Designing a minibinder for a Kiloniella ubiquinol-cytochrome C chaperone family protein

Target sequence: MFRKLFSRKSDSDAVHDLYVCIITQAREKYFYQELSVPDSLDGRFDMITLHMFLILRRLRAENNITAEFSQKLFDLMFTDMDLSLREMGVGDVGVGKRVKAMVQGFYGRISAYEEALTQQLGTQEVASLETALDRNLYGTVDVEDATLCKMKEYVLKQDLILAQQDISVIMSGTVKFSL

Starting binder: MPLKTILFVMMLAWNNGVPVGPEVLAKLKKMLDDGKYDEFIEELKNYLSEEEVADVAQVLKEETQ

Backbone model:
């Protein structure tokens, strides 16, 4: 069966491929085994949220050409969340309730991360980012300061690496992260 | 609740910098949950441009038709 998509389906493939890159990176065992991310439904959602934030932030830098792509990527995340909950056996009412909470939680988290990274006028963004991570990723655990610092350094590194990647390559569904 | 509509508002807010904070988003979600679509559109005029509000109104119309 041909799996080659037409141009419109090819664009949909690019959004899907990018989402797969995000999920794959967010699921790296390193974060759970070495950086104390809780290996729970909430911890996995928080890691996807963090990586979605990084990508949406990169895309927004070129918003004049990425706005529709970003919307499709964002919509895909919540379609996937809905589907994943149903596959886990959550009933229709429960799925609706969980997705509503995820939408609110996602927006709160990306707002906090954005504030931490784009704080201007002499503010120490690095310190603000540790606070945002402690609250929004490690909110249910007592994370060691050294581990929190390593997670912060990871996030800052990805933000830098993503800024250097061609937007056209990212919009083709290819992105590179670094551990 | 019209999920596609609220996700569209979130991306507009994200692209505008955060003129819509988490508390405002919760209020907007409740209006949609309660079926108060006219009130929802009127509230959006406080945060979004006329063009953006019209775009949201069109998305809402398509989702609830």
């Amino acid at each position: 069966m041909f799996r080659k998509l037409f141009s419109r389906k090819s664009d949909s493939d690019a959004v899907h491929d990018l989402y797969v890159c995000i999920i794959t990176q967010a699921r790296e065992k390193y974060f759970y085994q070495e950086l104390s991310v809780p290996d729970s439904l909430d911890g996995r959602f928080d890691m996807i949220t963090l990586h979605m934030f990084l990508i949406l932030r990169r895309l927004r830098a070129e918003n004049n050409i990425t706005a529709e792509f970003s919307q499709k990527l964002f919509d895909l995340m919540f379609t996937d969340m809905d589907l994943s909950l149903r596959e886990m056996g959550v009933g229709d009412v429960g799925v609706g309730k969980r997705v509503k909470a995820m939408v609110q939680g996602f927006y709160g988290r990306i707002s906090a991360y954005e504030e931490a990274l784009t704080q201007q006028l002499g503010t120490q963004e690095v310190a603000s980012l540790e606070t945002a991570l402690d609250r929004n990723l490690y909110g249910t655990v007592d994370v060691e300061d050294a581990t929190l610092c390593k997670m912060k350094e990871y996030v800052l590194k990805q933000d830098l690496i993503l800024a250097q990647q061609d937007i056209s390559v990212i919009m083709s569904g290819t992105v590179k992260f670094s551990l | 609740m019209p999920l596609k509509t609220i996700l569209f508002v979130m991306m507009l807010a994200w692209n505008n910098g955060v003129p819509v904070g988490p508390e405002v988003l919760a209020k907007l979600k409740k209006m949609l949950d309660d079926g108060k679509y006219d009130e929802f559109i009127e509230e959006l005029k406080n945060y979004l441009s006329e063009e953006e509000v019209a775009d949201v109104a069109q998305v809402l119309k398509e989702e609830t038709q």

All structures and binding effects described here come from computation, and none from measurement.

Step 1. Leu7, in the binder's first helix, rests against the target's Phe74, Phe78 and Val103. What does Leu7Asn do to the starting design? Result: Predicted binding is much weaker. Of those partners, Asn7 keeps only Phe74, although binder Lys29 gains a hydrogen bond to target Gln104. A polar amide is probably a poor substitute for leucine in this hydrophobic patch.

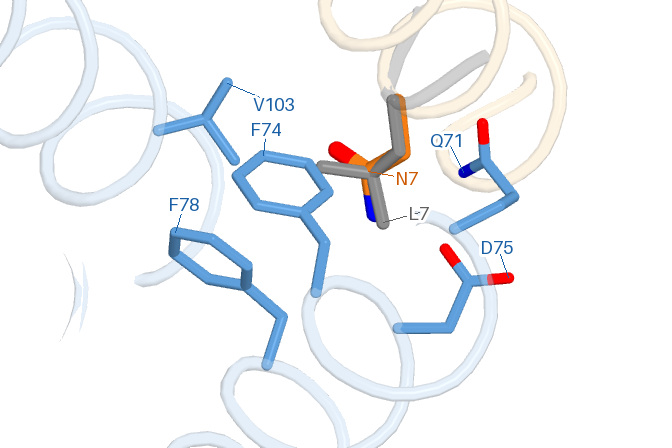
Leu7Asn near target Phe74, Phe78 and Val103, with the old side chain gray, the new one orange and target residues blue. Only one of the repeated predictions is pictured each time, with dashes for its possible hydrogen bonds; some don't hold up in repeat predictions, and the text doesn't count them.

Step 2. Binder Trp14, in the same helix, touches the target's Phe53, Leu56, Arg57, Arg60, Ile110 and Glu114, and its backbone hydrogen-bonds to Arg60. How does Trp14Tyr fare? Result: The mutation is predicted to impair binding severely, and the binder can no longer be placed reliably. Tyrosine is aromatic too, but its smaller ring probably cannot fill the space that the indole occupies.

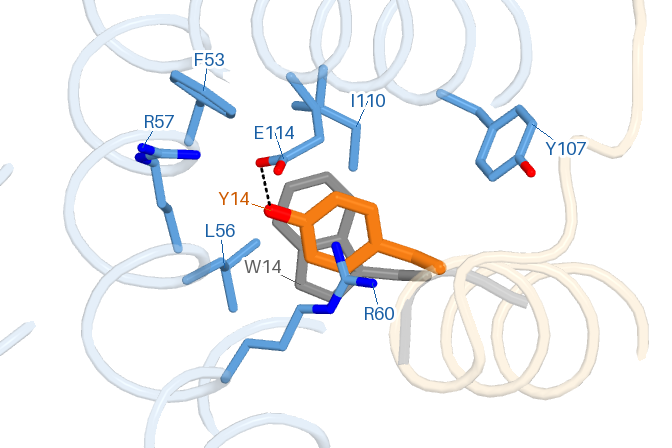
Trp14Tyr among target Phe53, Leu56, Arg57, Arg60, Tyr107, Ile110 and Glu114.

Step 3. Ala13, also in the binder's first helix, just grazes target Tyr107. What follows from Ala13Asn? Result: There is a predicted loss, even though Asn13 forms a hydrogen bond to Tyr107. The new bond may not repay the cost of shedding water from the amide, and asparagine suits a helix less well than alanine.

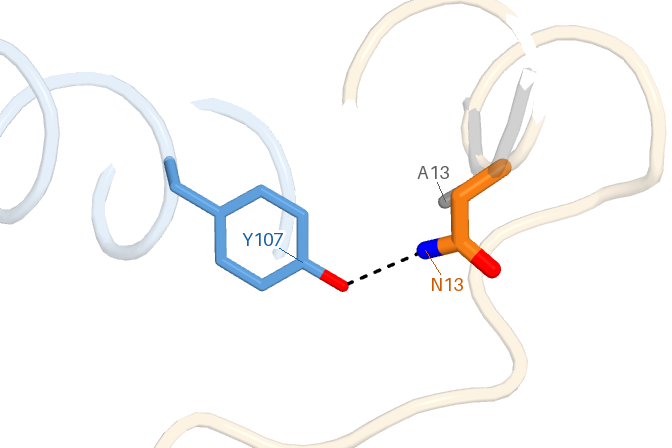
Ala13Asn beside target Tyr107.

Step 4. Leu25, in the binder's second helix, leans against target Tyr107. What is the effect of Leu25Asp? Result: Predicted binding is far weaker. Asp25 hardly reaches Tyr107. Binder Pro22 loses its backbone hydrogen bond to target Gln104, and binder Lys29 loses its bond to the backbone of target Lys100, while coming to touch Gln104. A short, charged side chain probably removes nonpolar support that holds this helix against the target.

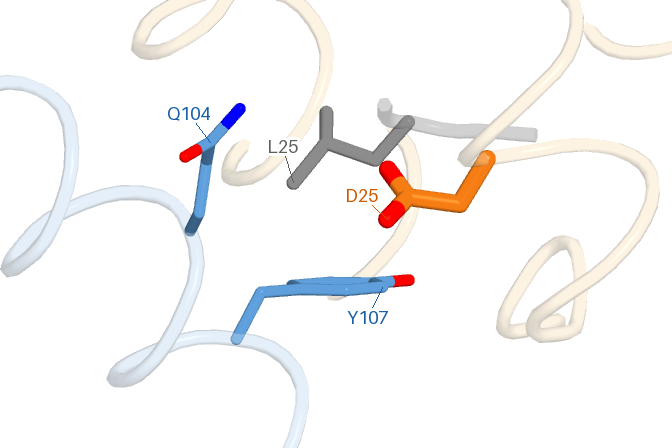
Leu25Asp with target Gln104 and Tyr107.

Step 5. The next binder residue, Ala26, lightly brushes target Gln104. How does Ala26Gln compare with the current lead, still the starting design? Result: Predicted binding is essentially unchanged. The longer Gln26 makes fuller contact with Gln104, but this apparently adds little, and the mutation is not kept.

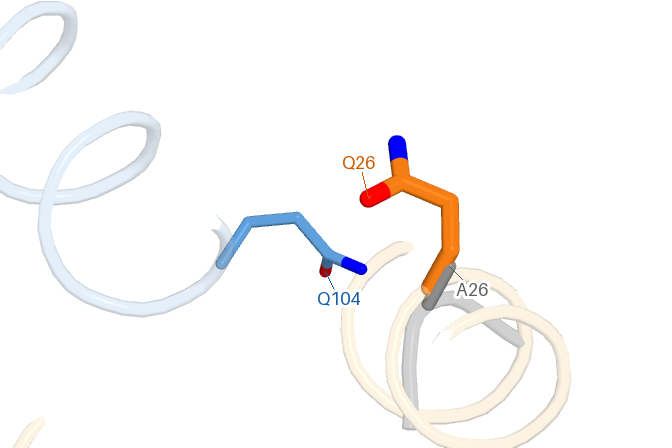
Ala26Gln beside target Gln104.

Step 6. Binder Leu25, which lies against target Tyr107, now takes a positive charge. What does Leu25Lys do? Result: The predicted loss is large, and the complex has no dependable modelled arrangement. Since aspartate also fares badly, the likely problem is a charge of either sign where a hydrophobic surface is needed.

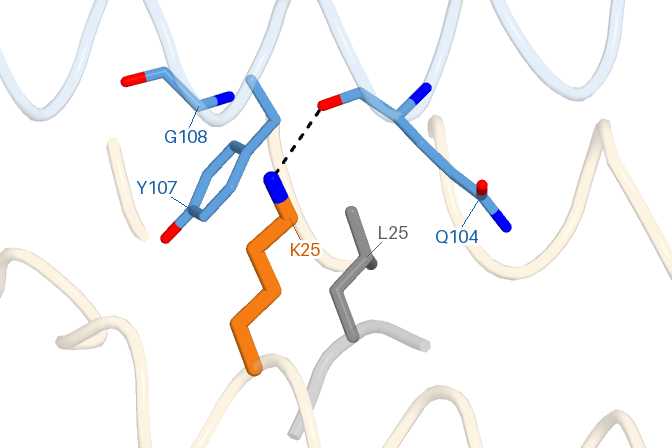
Leu25Lys near target Gln104, Tyr107 and Gly108.

Step 7. Val18, in the loop after the binder's first helix, makes glancing contact with target Tyr107 and Ser111. What comes of Val18Ile? Result: Predicted binding stays about the same, so valine remains. Despite its extra carbon, Ile18 has no consistent partner on the target, which suggests that this position is peripheral.

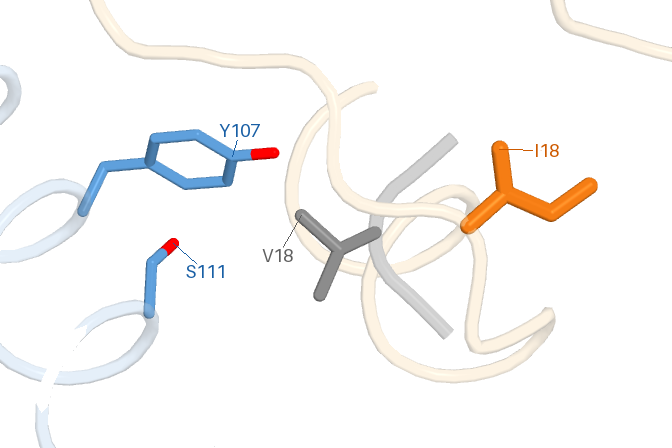
Val18Ile near target Tyr107 and Ser111.

Step 8. Binder Trp14 spans the target surface from Phe53 and Leu56 to Ile110 and Glu114. What happens with Trp14Ala? Result: Predicted binding is much weaker, and the binder's placement becomes uncertain. A methyl group presumably leaves most of the site empty. Together with the tyrosine variant, this points to the size and shape of tryptophan as an anchor.

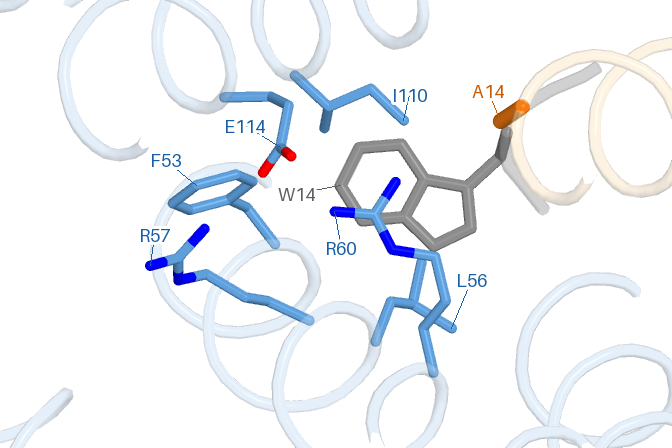
Trp14Ala, with the variant laid onto the earlier design's pose, among target Phe53, Leu56, Arg57, Arg60, Ile110 and Glu114.

Step 9. Binder Val20, in the loop between the first and second helices, hydrogen-bonds through its backbone to target Tyr107. How does Val20Asn fare? Result: Predicted binding is stronger, and this variant becomes the current lead. Asn20 itself has no lasting contact with the target. However, binder Trp14 now touches Tyr107 and makes a backbone hydrogen bond to it, and the backbone of binder Leu7 bonds to target Gln71. The benefit may be indirect, with an altered loop letting the first helix settle more closely.

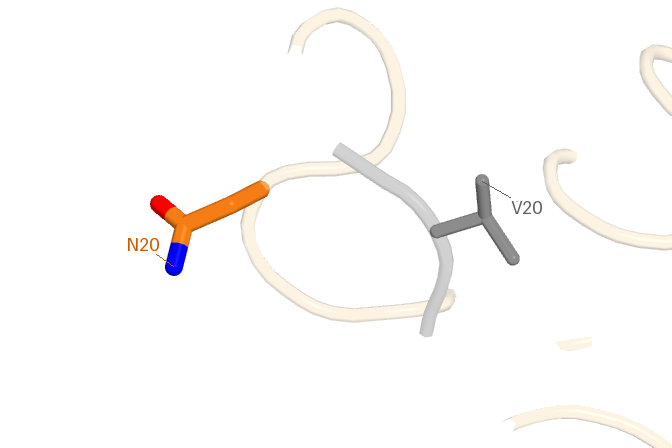
Val20Asn, with the old binder laid onto the new pose and no target residue close enough to be drawn.

Step 10. Gly17, in the same binder loop, has no regular contact with the target. What does Gly17Glu do to the new lead? Result: There is no clear predicted gain or loss, and glycine stays. Glu17 lies against target Arg60 but also comes near the negatively charged Glu114, so attraction and repulsion may cancel.

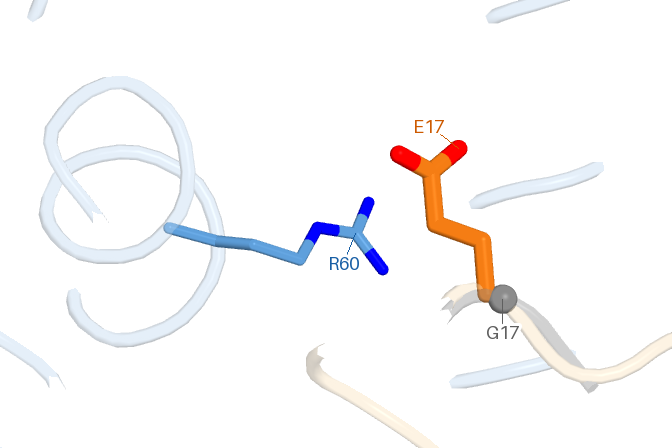
Gly17Glu beside target Arg60.

Step 11. Phe8, in the binder's first helix, sits against target Gln71. What is the effect of Phe8Arg? Result: Predicted binding holds level, and the current lead stands. Arg8 keeps the contact with Gln71 and adds a hydrogen bond to it. This polar spot seems to accept an aromatic ring or a long charged chain about equally.

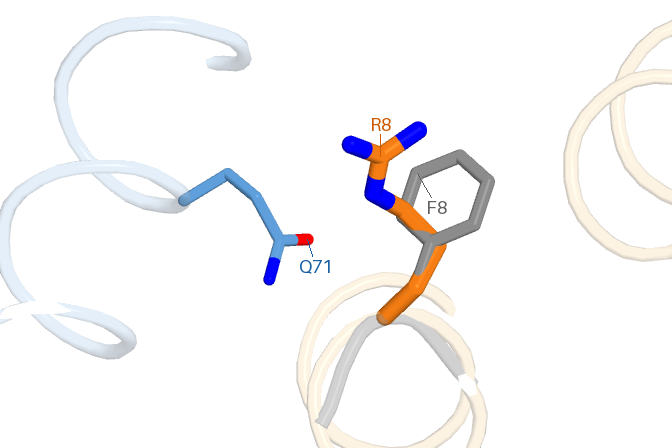
Phe8Arg beside target Gln71.

Step 12. Asp55, in the binder's fourth helix, has no stable partner on the target. What follows when Asp55Asn removes its charge? Result: Predicted binding changes little, and the mutation is set aside. Asn55 does not engage the target either, which probably explains why the charge matters so little.

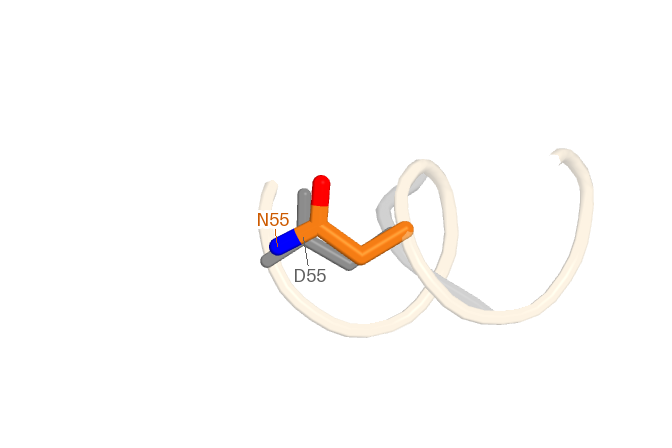
Asp55Asn, with no target residue close enough to be drawn.

Step 13. Gly21, at the start of the binder's second helix, only skims target Tyr107. How does Gly21Ser fare? Result: It is predicted to impair binding greatly, leaving no trustworthy model of the complex. So faint a contact does not explain the loss. There may be no room for a side chain, or the backbone may need a shape that glycine adopts most easily.

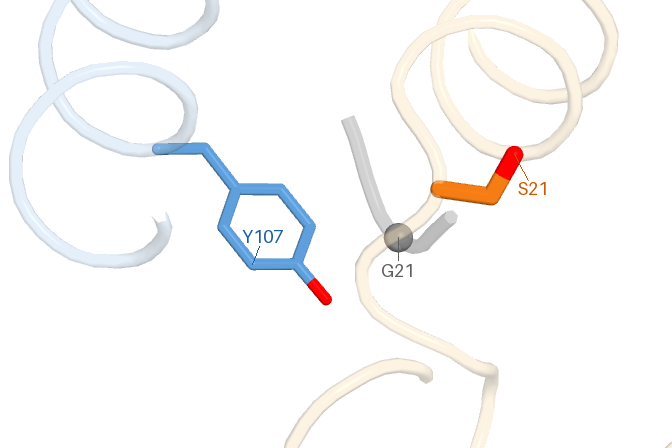
Gly21Ser, with the variant laid onto the earlier design's pose, near target Tyr107.

Step 14. In the current lead, Lys29 of the binder's second helix touches target Lys100 and hydrogen-bonds to its backbone and to target Gln104. What does Lys29Ile do? Result: The mutation is predicted to improve binding and joins Val20Asn in the current lead. Ile29 gives up the hydrogen bonds and nestles against Lys100 and Gln104. Binder Met1 gains contact with target Gly96, while binder Phe8 leaves Gln71 and binder Pro22 loses its bond to Gln104. Isoleucine probably suits the hydrocarbon portions of its new partners, and it removes a positive charge from beside Lys100.

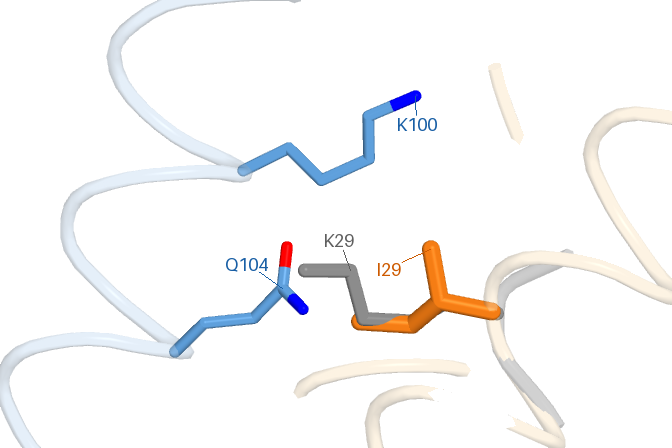
Lys29Ile with target Lys100 and Gln104.

Step 15. Binder Leu25 still rests against target Tyr107. How does Leu25Tyr compare with the current lead? Result: Predicted binding is about equal, so leucine is retained. Tyr25 reaches target Val103 and Gln104 as well as Tyr107, but binder Leu3 loses target Val99 and binder Ile29 loses Gln104, which may offset the wider contact. Unlike aspartate and lysine, a large uncharged ring appears able to supply the nonpolar surface needed here.

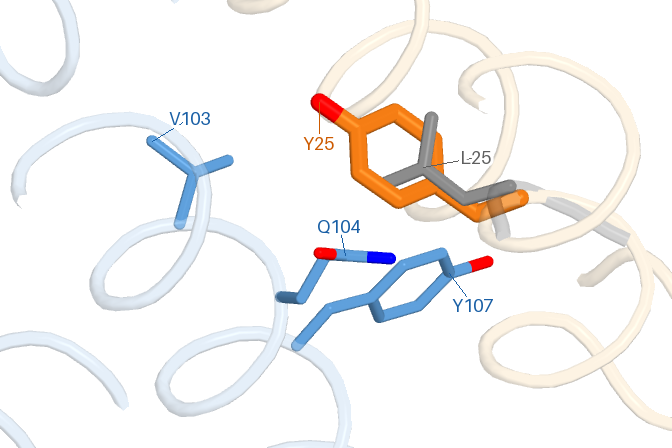
Leu25Tyr with target Val103, Gln104 and Tyr107.

The best design overall carries Val20Asn/Lys29Ile. Its predicted binding is much stronger than that of the starting design, and its interface is modelled with confidence.

Final binder: MPLKTILFVMMLAWNNGVPNGPEVLAKLIKMLDDGKYDEFIEELKNYLSEEEVADVAQVLKEETQ

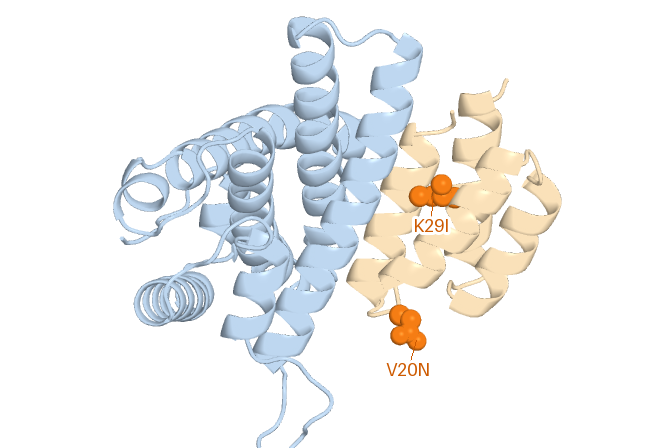
The whole final complex, with the target pale blue, the binder pale orange and the side chains changed by Val20Asn/Lys29Ile as orange spheres.

For this target, the predictions favor a first helix with a broad hydrophobic face. Binder position 14 calls for tryptophan, reaching from target Phe53 and Leu56 across to Tyr107 and Ile110. Position 7 suits a nonpolar side chain such as leucine against target Phe74, Phe78 and Val103. Binder Met10 and Met11 also cover target Phe74 and its surroundings, though neither is tested by mutation.

On the second helix, the predictions favor a bulky uncharged residue at position 25, leucine or tyrosine, against target Tyr107, and isoleucine over lysine at position 29, beside target Lys100 and Gln104. Binder Asp33 forms a salt bridge with Lys100 in both the starting and final designs, but its contribution is untested. Around the loop, asparagine is preferred to valine at position 20, and glycine to serine at 21. Binder positions 8, 17, 18, 26 and 55 tolerate the substitutions tried without a predicted gain.

The changes to avoid are a smaller residue at 14, a charge at 25, asparagine at 7 or 13, and serine at 21. An added hydrogen bond is not enough by itself to improve predicted binding, and the predictions favor keeping a close nonpolar fit at the center of the interface.